A bacillus RNA polymerase sigma factor of the sigma-70 family poses a chemical problem of mixed surfaces: its helices display leucines and aromatic rings among acidic and basic side chains. A binder must cover the greasy groups without leaving their charged neighbours cut off from water and unpaired.

The target sequence is: MNIWQMIDDLLKKYYLTNDKDILDLIILDLDPYIKSCAHRFVFKAQSNGVFIPFEDFYSNLCLAIWEGIEDFKSISGSTFKNVTLRRIYIAEKKTWKQYKKSGSKVFNKDGITYDVTRWENIESLHHSKNCTVKSAERSIEEKLLIENFKKQDFFRGTFIELLYHGYSCKEICLLLGISKTYDAKTRKKCQRIKESFLKYIA

The starting design, a helical minibinder of 72 residues, is: SFKQALYADLREALDELLRAADPGNPRARQLIRMARRSLREIDKIPDNGMTYEEMQAAMRLIISIRMLIMSL

Computed backbone of the complex, before any changes:
Amino acid sequence: MNIWQMIDDLLKKYYLTNDKDILDLIILDLDPYIKSCAHRFVFKAQSNGVFIPFEDFYSNLCLAIWEGIEDFKSISGSTFKNVTLRRIYIAEKKTWKQYKKSGSKVFNKDGITYDVTRWENIESLHHSKNCTVKSAERSIEEKLLIENFKKQDFFRGTFIELLYHGYSCKEICLLLGISKTYDAKTRKKCQRIKESFLKYIA
Amino acid sequence: SFKQALYADLREALDELLRAADPGNPRARQLIRMARRSLREIDKIPDNGMTYEEMQAAMRLIISIRMLIMSL
Repeated sequence: MNIWQMIDDLLKKYYLTNDKDILDLIILDLDPYIKSCAHRFVFKAQSNGVFIPFEDFYSNLCLAIWEGIEDFKSISGSTFKNVTLRRIYIAEKKTWKQYKKSGSKVFNKDGITYDVTRWENIESLHHSKNCTVKSAERSIEEKLLIENFKKQDFFRGTFIELLYHGYSCKEICLLLGISKTYDAKTRKKCQRIKESFLKYIA
Repeated sequence: SFKQALYADLREALDELLRAADPGNPRARQLIRMARRSLREIDKIPDNGMTYEEMQAAMRLIISIRMLIMSL
């Protein structure tokens, strides 16, 4: 079943009734798609040497979807899918603006320069795969590198895999059962995991 | 053992899902069935006999359950 067909039916009911429970169902049904978009946008930003937290993309996408639901009431000549995709695109650019002004440079830490050129190849693959090939194949090199790290350290490798799919460290701590609270001790644990992966790839 | 840790994590995630989810939620019902089956299959594996693929399948199921709980 196409998610957009399911949403169209719920939208008709929502507009007729103003029932907030139906609005909640629409948002719940779209949530996996919104998260998928946020993951893709984190990867795209990383491929350009810019780290933008998953939460920033996700938050802006949720707002865009909510505004799109309200705006579509008065839009004619388009589908809800097309309106939503346009607003997702605008939200992506808006989120990028928050980071490009101050943080788009290659950075150096402890004498190590992170190579922006390696990440540009991932974005090039992303744009060239418009056919039947899924977006996951755009990160084949990263996937293989992470899989090899997982074979050395399954737990830390799973953490890194989730991080590269755009989950926040806070979300990953919940998903992996590391901690229910994101305190300084937990943040230090996460930092050590990231450092172990950086050492692995150095 | 790592099998015992994964079994315990999966059982904990299942118990939390059973407490948190509406009984009518079709995604929750699917994940409950999958978790119960996975727990039975893991129980059959010797403590040091869990393959990488089995570990990955169990971990992915744990993550899927916790993702649903976080979305409720």

Every structure and every effect on binding described here comes from computation, not from experiment. Each mutant is compared with its parent, the best design up to that point.

## Met55Tyr and Arg66Asp

On the binder's third helix, Met55 rests against target Phe154, while Arg66 touches target Leu175 and hydrogen-bonds to its backbone. Would Met55Tyr with Arg66Asp help or hurt the predicted interaction?

It would hurt greatly, leaving no reliable bound model. Aspartate cannot donate arginine's hydrogen bond, though the bulkier tyrosine may also be responsible.

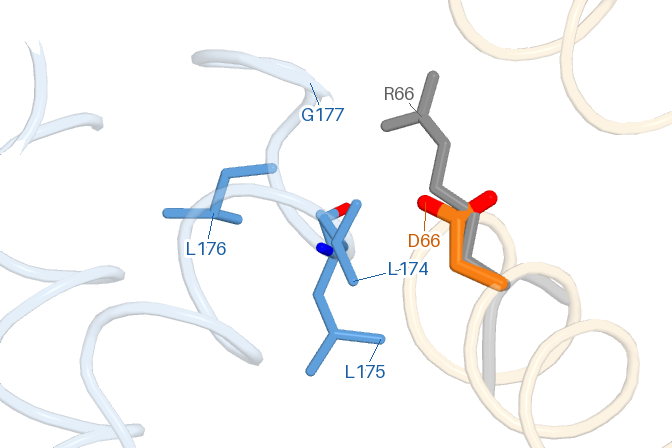
Arg66Asp is overlaid on the parent's pose near target Leu175, with the old side chain gray, the new one orange and target residues blue. Each close-up shows one of several predicted models, with close polar atoms joined by dashes; the discussion ignores those that don't recur across predictions.

## Ile63Phe and Met70Thr

Further along that helix, Ile63 contacts target Leu162, Leu175 and Leu176, and Met70 covers target Leu174 and Leu175. In what direction, if any, would Ile63Phe and Met70Thr move predicted binding?

Sharply downward, and the binder's placement becomes uncertain. The ring may crowd the leucines, or the short, polar threonine may leave them uncovered.

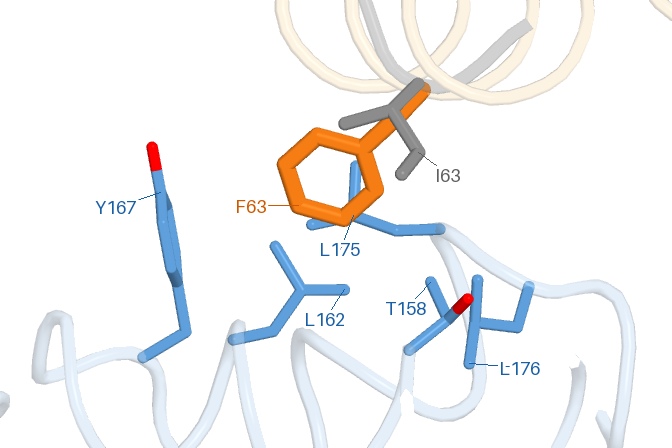
Ile63Phe is overlaid on the parent's pose among target Leu162, Leu175 and Leu176.

## Arg27Leu and Arg66Lys

Binder Arg27, on the second helix, has no lasting target contact, whereas Arg66 holds the backbone of target Leu175. Is Arg27Leu with Arg66Lys a predicted gain, a loss or neutral?

A large loss, with no dependable complex to inspect. Lysine keeps the charge, so arginine's reach and shape may matter, but the leucine could share the blame.

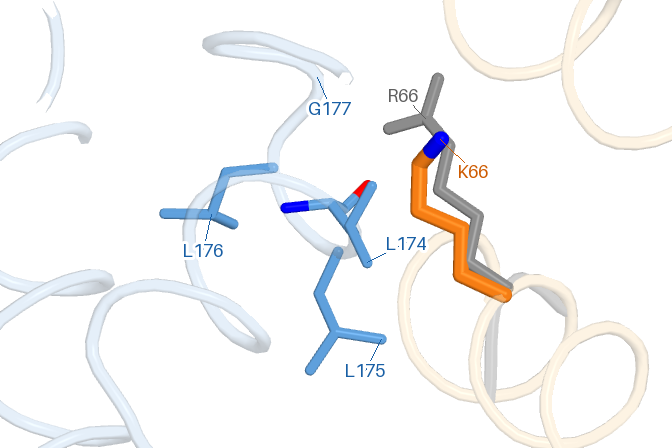
Arg66Lys is overlaid on the parent's pose beside target Leu175 and Leu176.

## Arg60Asp and Met67Arg

On the binder's third helix, Arg60 has no steady partner, and Met67 lies against target Tyr167 and Leu175. Is modelled binding worse or better with Arg60Asp and Met67Arg?

Better, and this mutant becomes the parent. Arg67 keeps both contacts, touches target Glu55, hydrogen-bonds to target Tyr167 and forms a salt bridge with target Asp56. The binder shifts, bringing its Asn25 against target Trp66 and its Pro26 against target Leu23 and Ile27. Arginine's greasy stem and charged tip seem suited to this boundary between hydrophobic and acidic surfaces, although Asp60 could contribute without a steady contact.

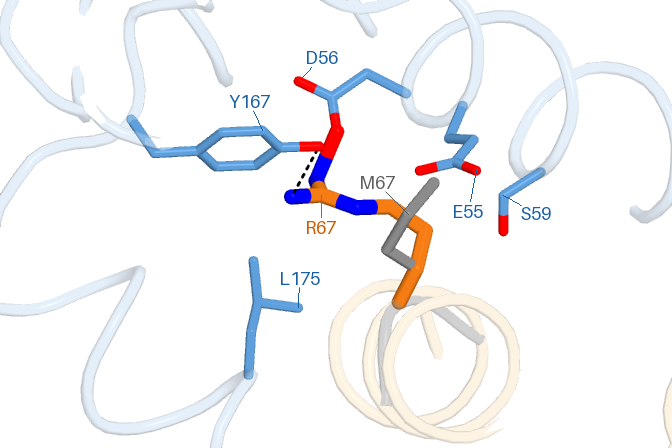
Met67Arg appears near target Asp56, Tyr167 and Leu175, with the old binder overlaid on the new pose.

## Asp22Tyr and Ile63Leu

The binder's loop residue Asp22 touches target Trp66, and its Ile63 now meets target Leu162 and Leu176. Might the mutant with Asp22Tyr and Ile63Leu be expected to bind more poorly?

Yes, poorer binding is expected. Tyr22 finds no steady partner, and Leu63 trades target Leu176 for Leu175. Binder Asn25 and Pro26 lose contacts, and Arg29 loses its salt bridge to target Asp21, suggesting that the region around the loop is unsettled.

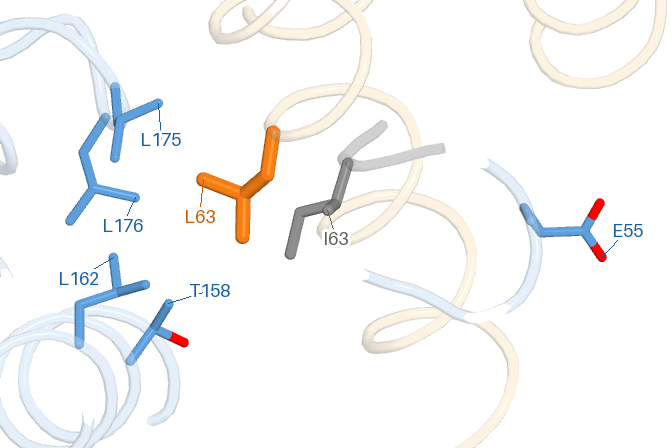
Ile63Leu is shown among target Leu162, Leu175 and Leu176.

## Asp9Asn and Gln56Asn

Asp9, on the binder's first helix, makes no regular target contact. Gln56, on its third, hydrogen-bonds to target Lys150 and touches target Phe154. Would Asp9Asn and Gln56Asn help or hurt in the model?

They would help, and both are carried forward. Asn56 keeps the glutamine's contacts, while Asn9 adds a hydrogen bond to the backbone of target Leu176. An amide can donate a bond where a carboxylate cannot, which may outweigh the contacts lost by binder Asn25 and Pro26.

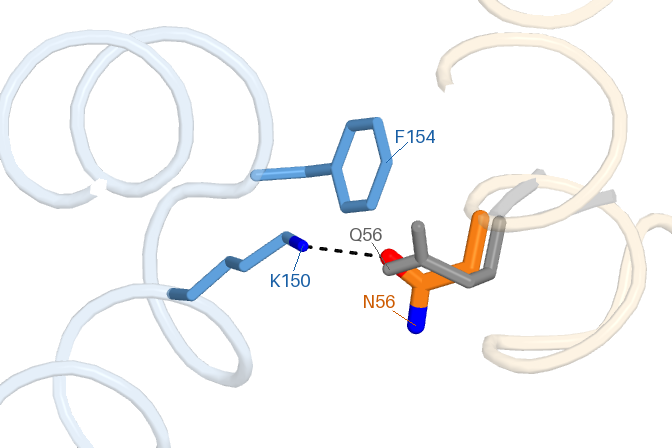
Gln56Asn is shown beside target Lys150 and Phe154.

## Met59Val and Leu68Val

In the binder's third helix, Met59 spans target Phe154, Thr158 and Leu176, while Leu68 only grazes target Ser59. Which way, if any, would Met59Val and Leu68Val move computed binding?

Far downward, with no trustworthy pose. Valine is shorter and less comfortable in a helix, so lost reach and a weakened helix are both plausible causes.

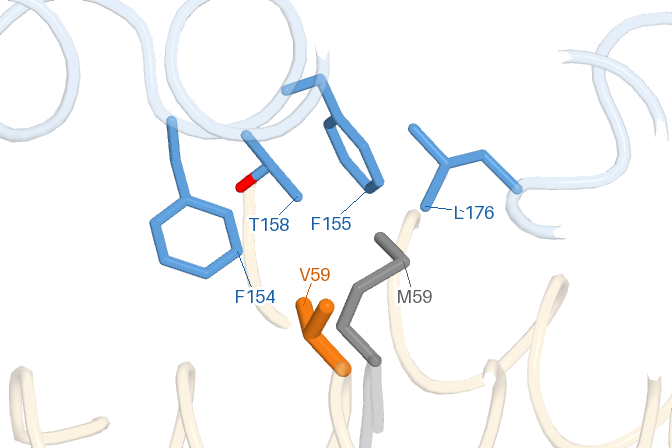
Met59Val is shown with target Phe154, Thr158 and Leu176.

## Asn9Tyr and Arg27Leu

Binder Asn9 bonds to the backbone of target Leu176. Binder Arg27 now pairs with target Glu55 and touches target Tyr58 and Ser59. Should Asn9Tyr with Arg27Leu count as a gain, a loss or neutral for predicted binding?

A heavy loss. Tyr9 meets target Phe155 and Leu27 meets target Trp66, but the binder shifts, losing Arg66's backbone bond and Arg67's salt bridge. The new greasy contacts apparently cannot repay the polar ones given up.

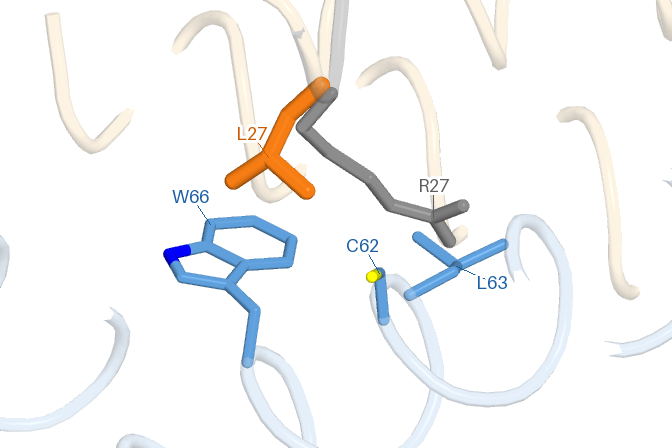
Arg27Leu appears near target Cys62, Leu63 and Trp66, with the old binder overlaid on the new pose.

## Asn9Asp and Arg66Lys

Binder Asn9 and Arg66 hydrogen-bond to the target backbone at Leu176 and Leu175, respectively. Is predicted binding worse or better with Asn9Asp and Arg66Lys?

Much worse, and no clear pose emerges. Earlier parents dock with Asp9, so suspicion falls mainly on the lysine, though both backbone bonds may be at stake.

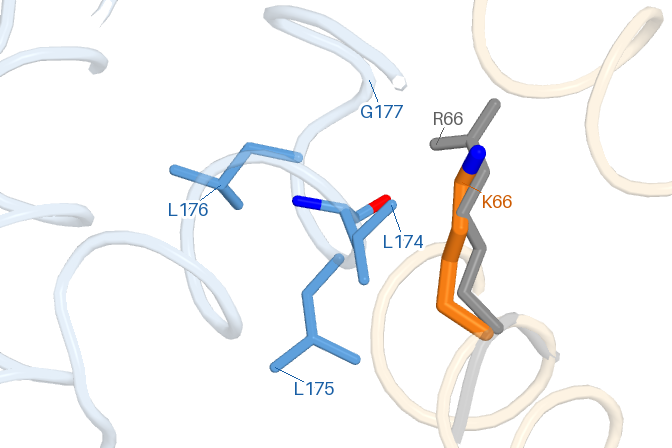
Arg66Lys is superimposed on the parent's pose near target Leu174 through Gly177.

## Ile63Tyr and Arg66Ser

Binder Ile63 nestles among target Leu162, Leu175 and Leu176, a helical turn from Arg66 and its backbone bond. Might Ile63Tyr with Arg66Ser be expected to weaken binding?

Yes, far weaker binding is expected, and the complex cannot be modelled reliably. Tyrosine may force bulk and a hydroxyl among the leucines, while serine is probably too short to reach the backbone.

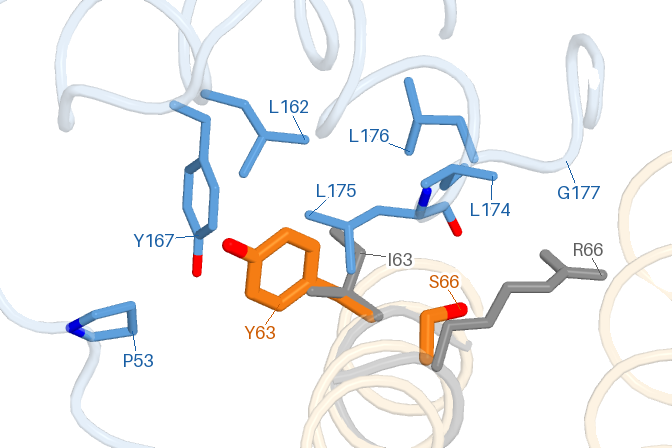
Ile63Tyr and Arg66Ser are overlaid on the parent's pose near target Leu162, Leu175 and Leu176.

## Asn9Leu and Arg67Leu

Binder Asn9 holds the backbone of target Leu176. Binder Arg67 pairs with target Asp56, hydrogen-bonds to target Tyr99 and lies along target Glu55, Tyr167 and Leu175. Would Asn9Leu and Arg67Leu help or hurt the modelled interaction?

They would hurt badly. In a shifted pose, Leu9 touches target Phe155 and Leu67 keeps only target Tyr167 and Leu175. Binder Glu16 and Arg33 also lose salt bridges. Leucine seems to mimic arginine's stem while offering nothing in place of its tip.

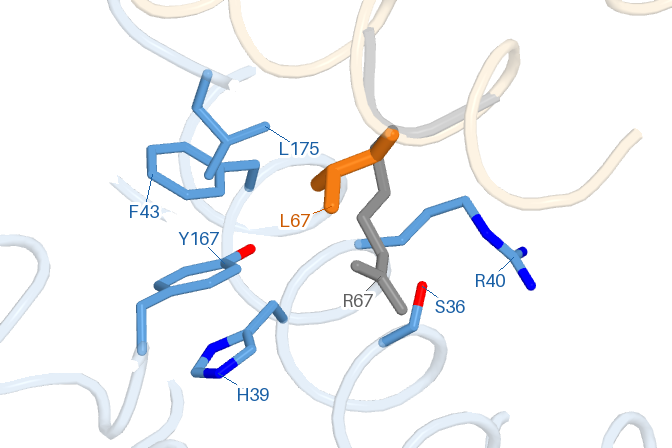
Arg67Leu appears near target Tyr167 and Leu175, with the old binder overlaid on the new pose.

## Tyr52Leu and Arg67His

Tyr52, on the binder's third helix, hydrogen-bonds to target Glu147 and contacts target Lys150, Lys151 and Phe154. Binder Arg67 bridges to target Asp56. In what direction, if any, would Tyr52Leu and Arg67His move predicted binding?

Downward. The pose shifts, and Leu52 retains only target Lys151 and Phe154. His67 bonds to target Tyr167 and touches target Leu175, but forms no salt bridge. Lost polar partners at either position could explain the decline.

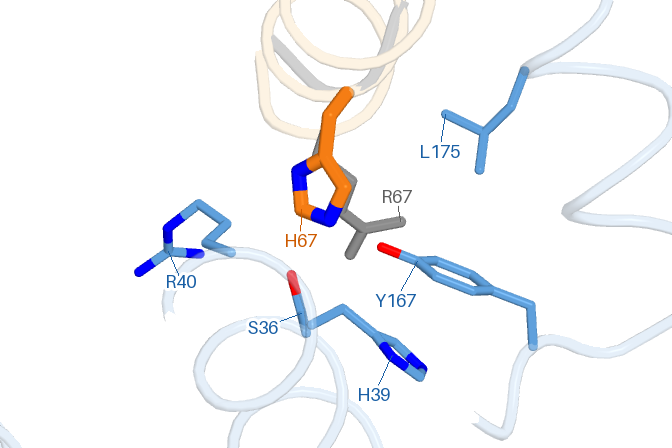
Arg67His appears near target His39, Tyr167 and Leu175, with the old binder overlaid on the new pose.

## Phe2Met and Glu12Arg

Neither Phe2 nor Glu12, on the binder's first helix, consistently touches the target in this parent. Is Phe2Met with Glu12Arg a computed gain, a loss or neutral?

A gain, and the mutant becomes the parent. Met2 settles against target Phe154, and Arg12 just brushes target Gly177. Binder Arg29 gains a salt bridge to target Asp21, while binder Glu16 loses one to target Lys180. Flexible methionine may fit the ring more easily, but the two replacements' effects cannot be separated.

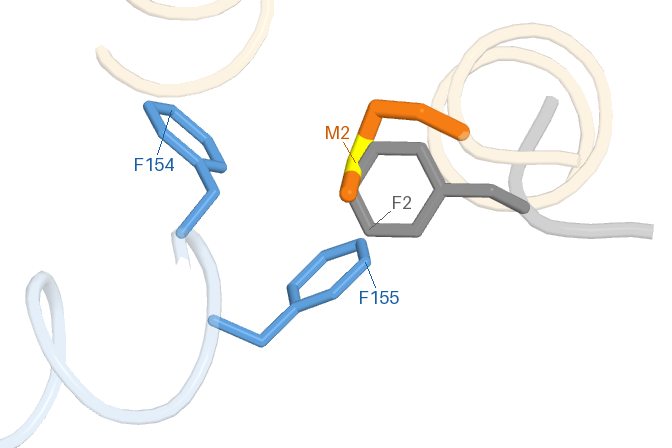
Phe2Met is shown beside target Phe154 and Phe155.

## Leu6Ser and Met70Glu

Leu6, on the binder's first helix, contacts target Phe154, and binder Met70 covers target Leu174 and Leu175. Is modelled binding worse or better with Leu6Ser and Met70Glu?

Far worse, with no convincing bound arrangement. Both replacements offer polar groups to greasy surfaces, and the glutamate may also be repelled by target Glu171.

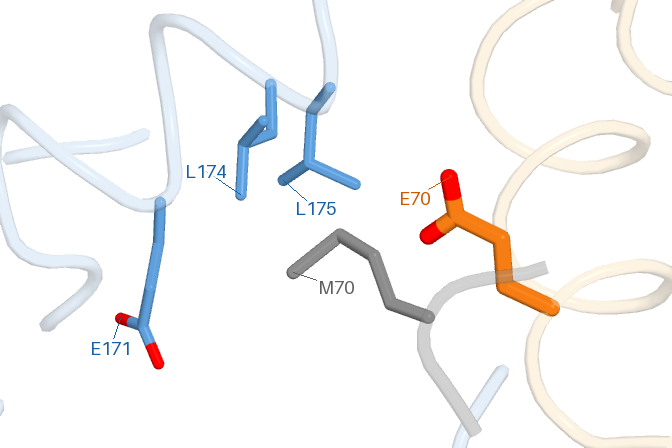
Met70Glu is overlaid on the parent's pose near target Glu171, Leu174 and Leu175.

## Arg27Ile and Arg66Glu

Binder Arg27 pairs with target Glu55 and leans on target Tyr58, while binder Arg66 bonds to target Leu175. Might the mutant with Arg27Ile and Arg66Glu be expected to bind more poorly?

Yes, much poorer binding is predicted, in a different pose. The new isoleucine touches the target's Ile27, Cys62 and Trp66, while Glu66 has no steady partner. Removing both arginines probably releases the bonds that orient the binder.

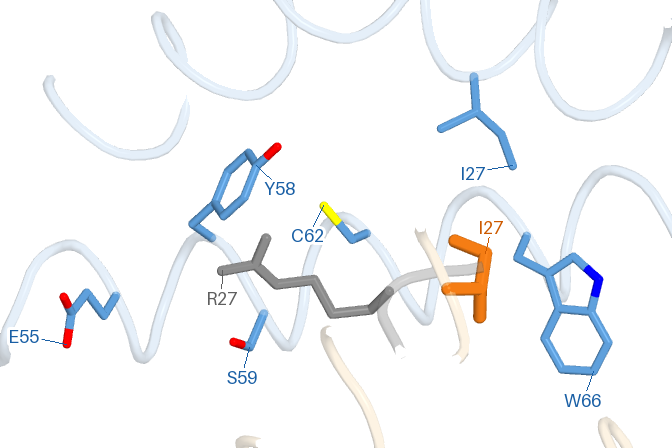
Binder replacement Arg27Ile is shown with target Ile27, Glu55, Tyr58, Cys62 and Trp66.

## Tyr52Trp and Met59Phe

Binder Tyr52 bonds to target Glu147 and touches target Lys150, Lys151 and Phe154. Binder Met59 fits among target Phe154, Phe155, Thr158 and Leu176. Would Tyr52Trp and Met59Phe help or hurt predicted binding?

They would hurt severely. Both rings keep the same neighbours, and only the hydrogen bond to Glu147 disappears. The contacts hardly explain so large a drop, though the bigger rings may fit with strain.

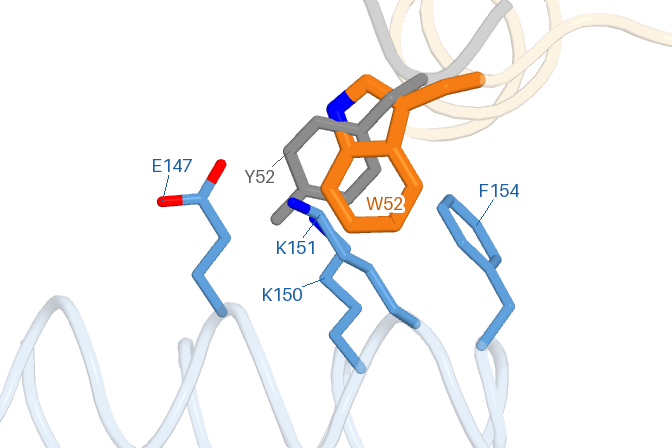
Tyr52Trp is shown with target Glu147, Lys150, Lys151 and Phe154.

## Arg27Ile and Met55Leu

Binder Arg27 engages target Glu55 and Tyr58, and binder Met55 touches target Phe154. Which way, if any, would Arg27Ile and Met55Leu move computed binding?

Downward. Leu55 keeps its contact, but the new isoleucine again meets target Ile27, Cys62 and Trp66. The shifted binder gains other contacts while losing Arg29's bridges to target Asp21 and Asp24, apparently a poor trade. The decline is milder than when Arg66Glu accompanies Arg27Ile, which supports a role for Arg66.

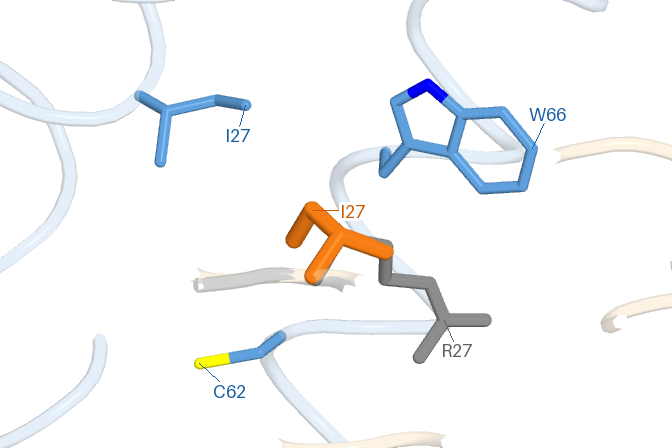
Arg27Ile appears near target Ile27, Cys62 and Trp66, with the old binder overlaid on the new pose.

## Asn9Arg and Arg29Gln

Binder Asn9 bonds to the backbone of target Leu176, and Arg29, on the binder's second helix, pairs with target Asp21 and Asp24. Is Asn9Arg with Arg29Gln a predicted gain, a loss or neutral?

A large loss, leaving the binder's position in doubt. Arginine may be too long for asparagine's place, and neutral glutamine cannot form salt bridges.

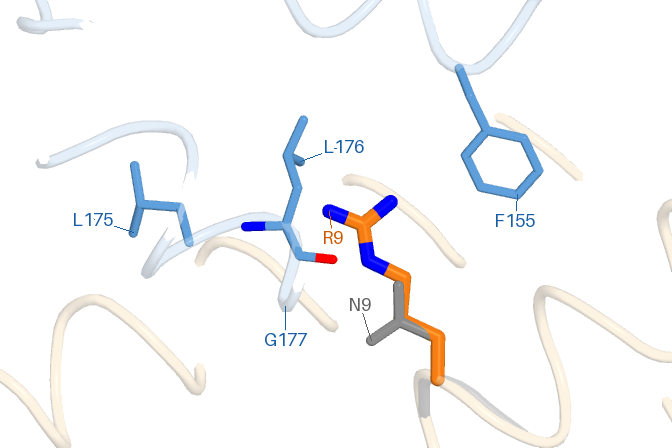
Asn9Arg is overlaid on the parent's pose near target Phe155 and Leu176.

## The resulting design

The best design carries Phe2Met, Asp9Asn, Glu12Arg, Gln56Asn, Arg60Asp and Met67Arg, and is predicted to bind far better than the starting one.

Its sequence is: SMKQALYANLRRALDELLRAADPGNPRARQLIRMARRSLREIDKIPDNGMTYEEMNAAMDLIISIRRLIMSL

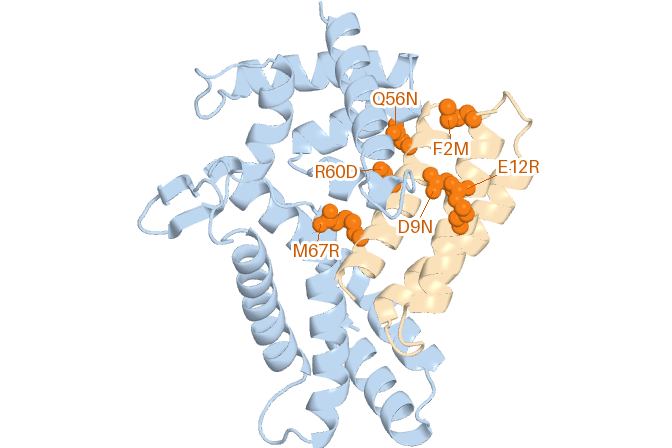
The final complex shows the target in pale blue and the binder in pale orange, with side chains that differ from the start as orange spheres.

Because replacements come in pairs, single-position preferences remain inferences. The predictions favor aliphatic side chains over the target's greasy surface: binder Met2, Leu6, Met55 and Met59 around target Phe154, and binder Ile63 and Met70 against the target's leucines.

Around that surface they favor well-matched polar groups. Binder Asn9 and Arg66 hydrogen-bond to the target backbone, while binder Tyr52 and Asn56 reach target Glu147 and Lys150. Arginines at binder positions 27, 29, 33 and 67 meet the target's acidic residues.

The predictions argue against larger rings at binder positions 52, 55, 59 and 63, short or polar replacements at 6, 59 and 70, and greasy ones at 9, 27 and 67. They also favor keeping Arg66, since every mutant lacking it fares far worse, even when lysine preserves the charge.